# Fitting a minibinder to the ribonuclease P protein

The surface in question lies on the ribonuclease P protein component of a Bacteroidota bacterium. It combines a strand rich in hydrophobic residues with neighbouring loops and a helix that carry positively charged lysines and arginines.

Target sequence: MRQTFRKEERLKSGRVIKMLFSHGNTFLLHPFRVNWISSAGESKYPARVLVGVSKKNIKKASERNHLKRLCREAYRKNKYLLYDYLEGRNINCDFSMIYIGRSKPDYTTVEKKIILLLKRLISELDLQPAENKTL

Starting minibinder, 75 residues: MSNEIKILDAIAETSSGNIVRYVVYINKDGKKKRLEKENLKGKSELSEEDKEELREILDYLEDEYGVEYDEKYLQ

A model of the two together, with the target as the first chain:
């Protein structure tokens, strides 16, 4: 799998973002808050992600932007874990990862946590049955 | 029937793999908020590192939802 991160893999629709936060599922894996929604269907890009950093906790914009770049790079390298799962289930996932910590982590820490976050997201998705219209 | 509405039901996980559920309720008048905690997985006593991580999560919940917490939420 290529380790790219194209625009189609970024969650940008205001309507979907509002749905995500109003109706989505939530978990906290320190230092991230994750909101997510899944849906049935095949897609070339089965996941769309929003990366955010809390302004209350990281006040300098340059530091927030740096942290977002670290998160996006770590996601790009490791998203295959999520994609393999989503493709195997024929489902799509829209989700957010919002950094809520106050520290300024290095890349190794960010990557370790994002791998754990993706594995947790897969566990959460696995608790949801596939949609079945025969009932 | 409860006079409370759930506005957050979140499962938090620490680096050591402890899993804690946090639930925020608001009364139907919208004036009173309550935080509830349930330990789901892990040791009954949290390490100091786990407590520091949970403090960061609880500070976030306090800021975002206006709840208050004390030491019992770290146990």
């Amino acid at each position: 799998m290529r380790q790219t991160f194209r625009k189609e893999e970024r969650l940008k629709s205001g309507r979907v973002i509002k749905m995500l936060f109003s109706h989505g599922n939530t978990f906290l894996l320190h230092p991230f808050r994750v909101n997510w929604i899944s849906s049935a269907g095949e897609s070339k890009y089965p996941a769309r992600v929003l990366v955010g950093v809390s302004k209350k906790n990281i006040k300098k914009a340059s530091e927030r932007n740096h942290l977002k770049r670290l998160c996006r790079e770590a996601y790009r390298k490791n998203k295959y874990l999520l994609y393999d799962y989503l493709e195997g289930r024929n489902i799509n996932c829209d989700f957010s990862m919002i950094y809520i910590g106050r520290s300024k982590p290095d890349y190794t820490t960010v990557e370790k946590k994002i791998i754990l976050l993706l594995k947790r997201l897969i566990s959460e998705l696995d608790l949801q049955p596939a949609e079945n219209k025969t009932l | 029937m409860s006079n409370e509405i759930k506005i957050l039901d979140a499962i938090a996980e620490t680096s050591s793999g402890n899993i804690v559920r946090y639930v925020v309720y608001i009364n139907k008048d919208g004036k009173k908020k309550r935080l509830e905690k349930e330990n789901l997985k892990g040791k009954s006593e949290l390490s100091e590192e786990d407590k520091e991580e949970l403090r960061e999560i609880l500070d976030y919940l306090e800021d975002e939802y206006g709840v208050e917490y004390d030491e019992k939420y770290l146990q």

All structures and binding outcomes here come from a structure prediction model, not from measurement. Each step makes one or two swaps in the current lead, the best design so far, and is judged against it. Residues belong to the binder unless marked as the target's.

## Step 1: D63N

D63, in the helix, has no assignable contacts because the starting design has no reliable pose. Swapping it for asparagine leaves predicted binding about the same. N63 finds no consistent partner, and the starting design remains the current lead.

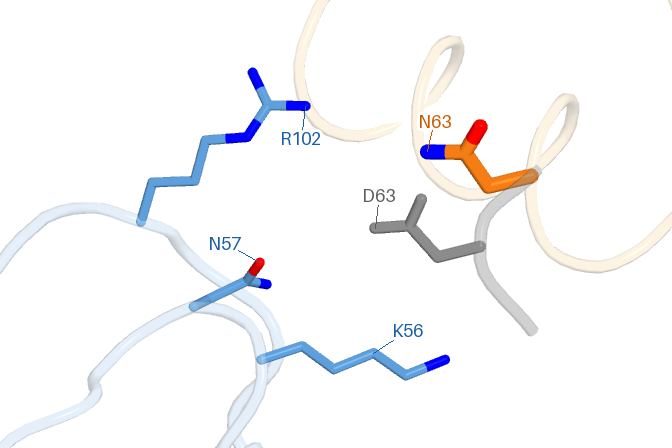
D63N, with the old side chain gray, the new one orange, and target K56, N57 and R102 blue. These views use one predicted model apiece and draw its polar contacts as dashes; the text goes by what most predictions agree on, which may be fewer bonds.

## Step 2: L8T

L8, on the first strand and without known partners, becomes threonine. The result is a predicted loss. The pose stays uncertain, though a shorter, more polar side chain may offer too little hydrophobic surface.

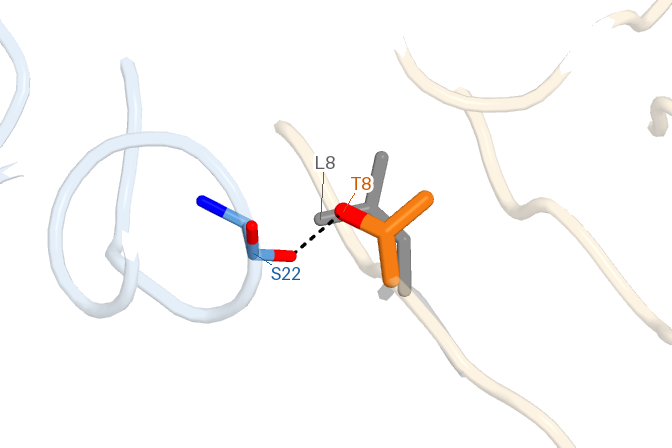
L8T with target S22, the old binder laid onto the new pose.

## Step 3: A12M and E53Y

First-strand A12 and helix residue E53, neither with defined contacts, both take larger side chains. Together they bring a predicted loss. The binder is still not reliably placed, and neither swap can be singled out.

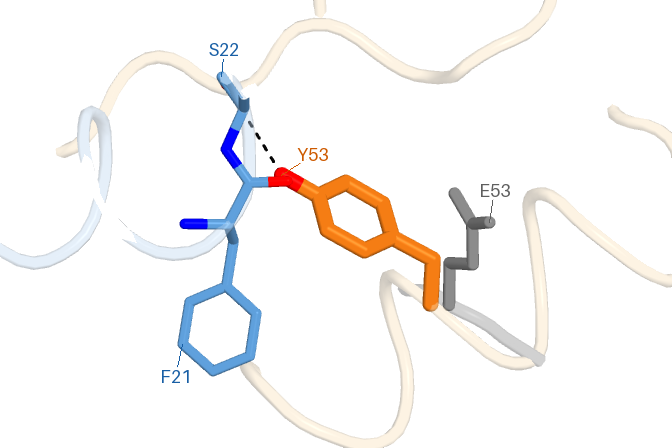
E53Y with target F21 and S22, the old binder laid onto the new pose.

## Step 4: E53Q and I57S

Two helix residues without established partners change: E53 gives up its charge, and I57 becomes small and polar. A predicted loss follows, with no dependable contacts to explain it.

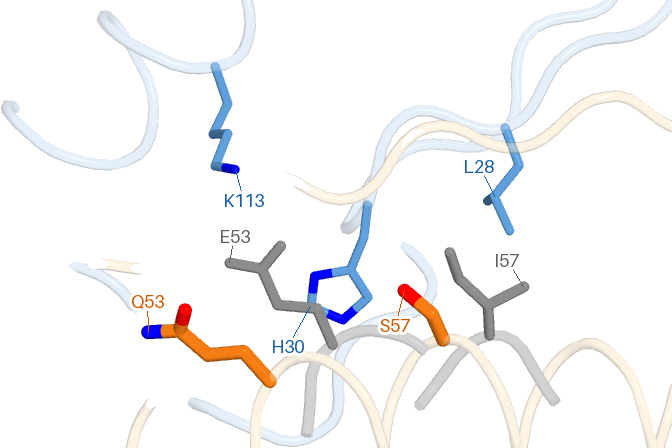
I57S and E53Q with target L28, H30 and K113.

## Step 5: S15D

Loop residue S15, its contacts unknown, takes on a negative charge. The model predicts a loss. The pose remains unsettled, so adding an acid does not seem enough to engage this basic target.

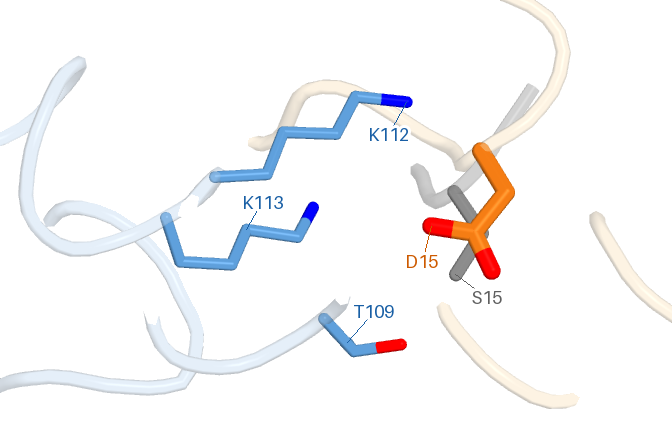
S15D with target T109, K112 and K113, the old binder laid onto the new pose.

## Step 6: D59Y

In the helix, D59, with no identifiable partner, trades its acid for an aromatic ring. Predicted binding is essentially unchanged, and the binder's placement stays in doubt. The swap is not kept.

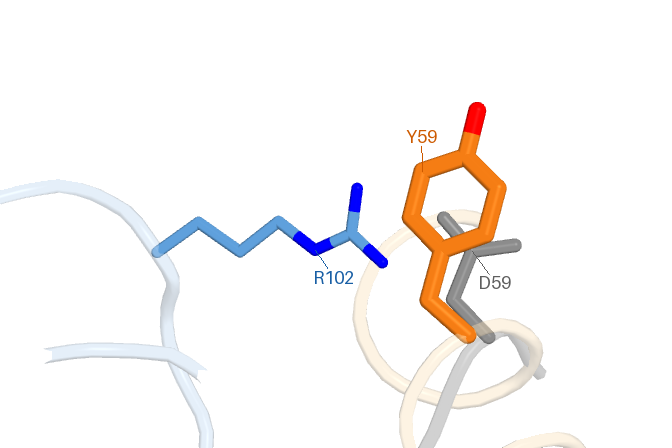
D59Y with target R102.

## Step 7: A10P and I57S

First-strand A10 becomes proline and helix residue I57 becomes serine; neither has defined contacts beforehand. The pair yields a predicted loss, again without a trustworthy pose. Proline can disrupt a strand and serine removes hydrophobic bulk, so either could be responsible.

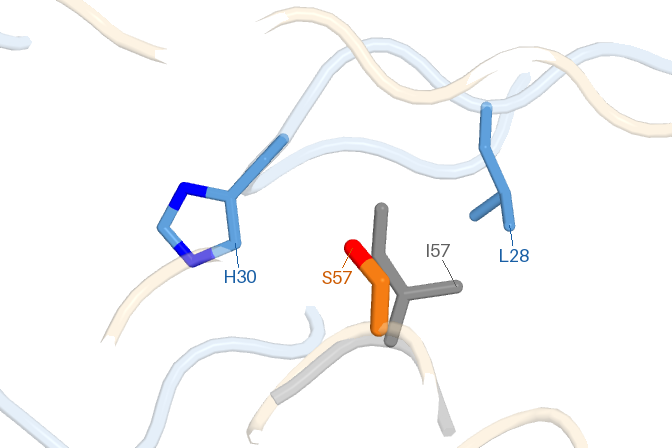
I57S with target L28 and H30.

## Step 8: L8M

First-strand L8, still without known partners, becomes methionine. This brings a large predicted gain, and the variant becomes the current lead. The binder now has a defined pose, with M8 resting against target T26, F27 and L28. Methionine is long, unbranched and hydrophobic, and probably fits along this strand better than branched leucine or short, polar threonine.

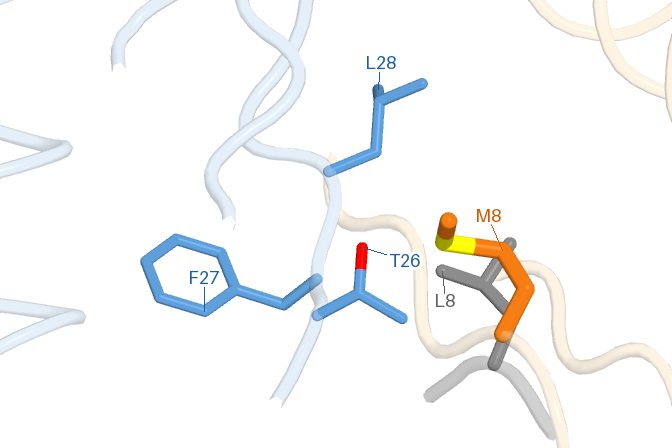
L8M with target T26, F27 and L28, the old binder laid onto the new pose.

## Step 9: G42L and E53I

Loop residue G42 has no lasting target contact, while E53 in the helix only grazes target H30. Making both hydrophobic gives a predicted gain, and both swaps carry forward.

I53 sits against target H30, L42 finds no regular partner, and I11 loses its contact with target R120. Isoleucine covering the histidine ring is a plausible cause, although the swaps are not tested separately.

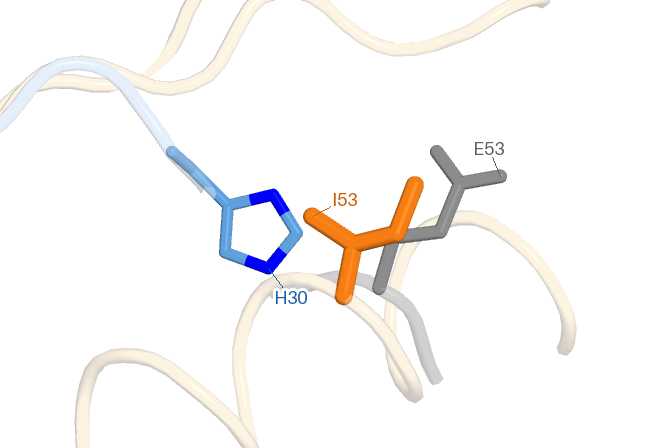
E53I with target H30.

## Step 10: N27D and L61F

Neither N27, on the second strand, nor L61, in the helix, consistently touches the target. Swapping them for aspartate and phenylalanine produces a predicted gain, and both join the current lead.

D27 makes no steady contact, F61 brushes target L28, and I57 now packs against that same leucine. The larger ring may firm up this hydrophobic cluster, but a contribution from D27 cannot be excluded.

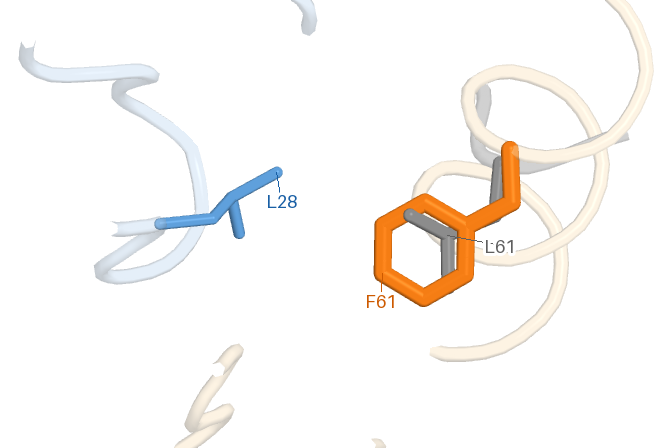
L61F with target L28.

## Step 11: I11W

On the first strand, I11 forms backbone hydrogen bonds with target L28 and H30 and leans on target L29. Replacing it with tryptophan causes a large predicted loss.

W11 keeps the backbone bonds but lies against target R120 instead of L29. The backbone hydrogen bond between D9 and target R120 disappears, as does E56's contact with target G101. The bulky ring probably cannot fit where isoleucine does, disturbing the surrounding interface.

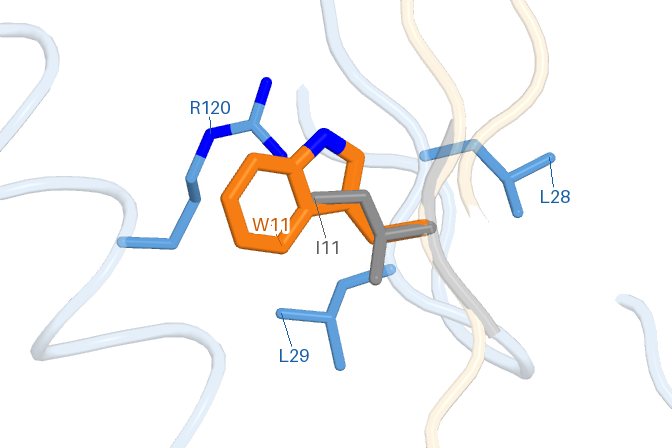
I11W with target L28, L29 and R120.

## Step 12: I11T and E13R

I11, which contacts target L28, L29 and H30, becomes threonine. Along the same strand, E13, linked to target K113 by a backbone hydrogen bond, becomes arginine. The predicted loss is large, and the binder no longer settles into a pose. Reduced hydrophobic contact, charge repulsion or both could be at work.

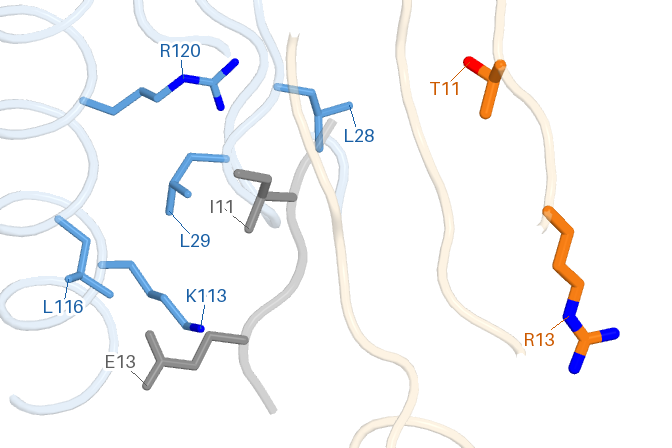
I11T and E13R with target L28, L29, K113, L116 and R120, the variant laid onto the earlier pose.

## Step 13: E52Q

Helix residue E52, in marginal contact with target R102, becomes neutral glutamine. The prediction stays about level, so the current lead stands. Q52 has no consistent partner, while D9 gains a salt bridge with target R120. The charge at position 52 appears to matter little.

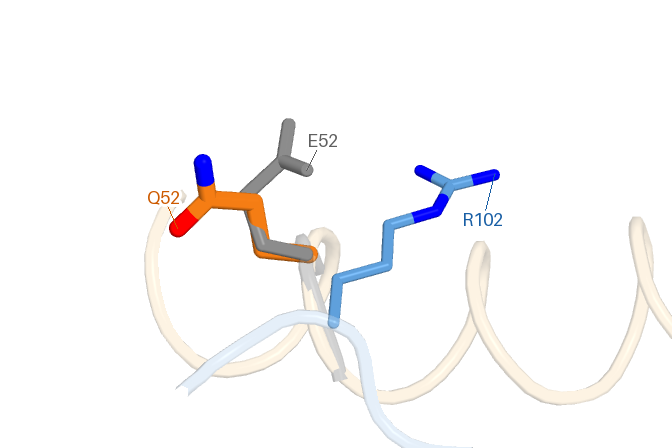
E52Q with target R102.

## Step 14: F61N

F61, the helix residue lightly touching target L28, becomes asparagine. A large predicted loss results, leaving no reliable pose. So slight a contact hardly explains this. Since the binder docks with leucine or phenylalanine here, a hydrophobic side chain may be needed to support its own fold.

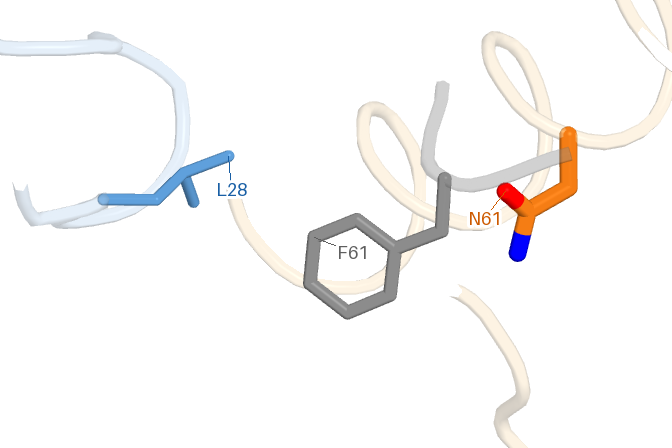
F61N with target L28, the variant laid onto the earlier pose.

## Step 15: E13R

E13, with its backbone hydrogen bond to target K113, now becomes arginine on its own. The model predicts a large loss and cannot place the binder with confidence, so this swap can upset the pose without I11T. A backbone bond need not depend on the side chain; the likelier cause is a positive charge introduced near target K113.

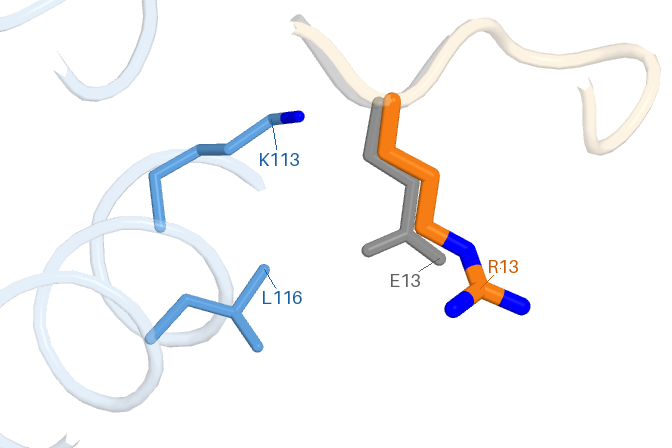
E13R with target K113 and L116, the variant laid onto the earlier pose.

## Step 16: E56G and Y60L

In the helix, E56 lies against target H30, G101 and R102, hydrogen bonding to that histidine and to the arginine's backbone. Y60 contacts target L28, R33 and I100 and hydrogen bonds to target R33. Swapping them for glycine and leucine leads to a predicted loss.

G56 only skims target R102, L60 keeps faint contact with the tyrosine's partners, and D63 loses its salt bridge to target K56. The smaller residues probably sacrifice both packing and hydrogen bonds, though their shares cannot be separated.

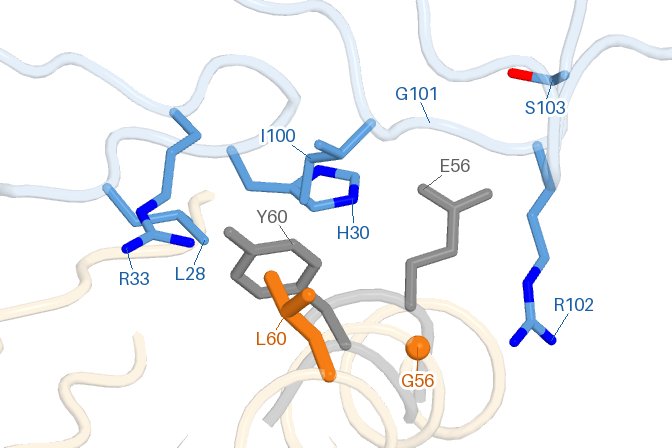
E56G and Y60L with target L28, H30, R33, I100, G101, R102 and S103.

## Step 17: E56F and Y60M

The same pair, hydrogen bonded to target H30, R102 and R33, becomes phenylalanine and methionine. The outcome is a large predicted loss.

The binder adopts a different pose, with F56 against target R33, I98 and I100, and M60 against target F21, L50 and I98. Hydrophobic bulk apparently cannot replace the pair's polar contacts, which may set the helix's position.

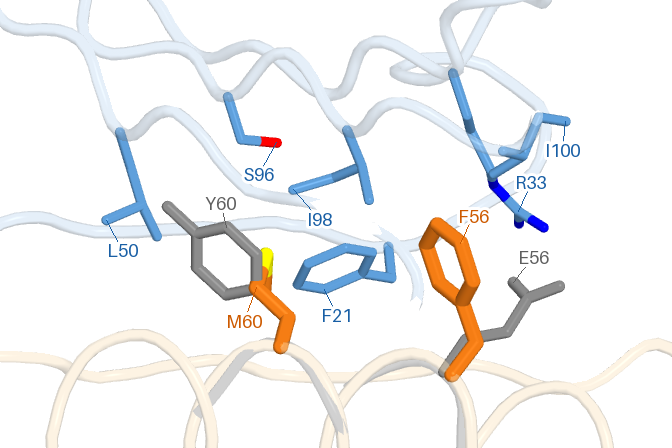
E56F and Y60M with target F21, R33, L50, S96, I98 and I100, the old binder laid onto the new pose.

## What the target wants from a binder

The best design is the one from step 10, carrying L8M, N27D, G42L, E53I and L61F. It shows a large predicted gain over the start and a confidently modelled interface.

Final sequence: MSNEIKIMDAIAETSSGNIVRYVVYIDKDGKKKRLEKENLKLKSELSEEDKEILREILDYFEDEYGVEYDEKYLQ

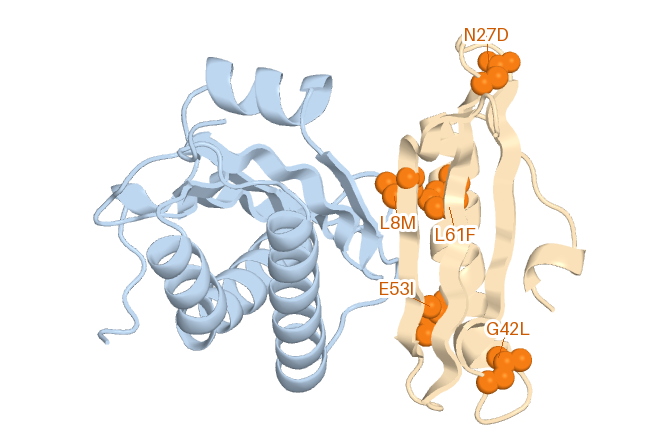
The final complex, target pale blue and binder pale orange, with side chains that differ from the start as orange spheres.

The predictions favor a binder strand that pairs with the backbone of target L28 and H30 through D9 and I11. Along it, they favor flexible, hydrophobic methionine at position 8, the only swap that gives a predicted gain alone, a medium-sized hydrophobic residue at 11, and glutamate over arginine at 13.

On the helix, they favor hydrophobic residues at 53, 57 and 61 around target L28 and H30, with E56 and Y60 supplying both packing and hydrogen bonds. D59, D63 and E64 form salt bridges with target R102, K56 and R33, respectively, although their value is untested in the docked design.

The predictions argue against threonine at 8, a bulky ring at 11, positive charge at 13, a small polar residue at 61, and removing the hydrogen-bonding groups at 56 and 60 together.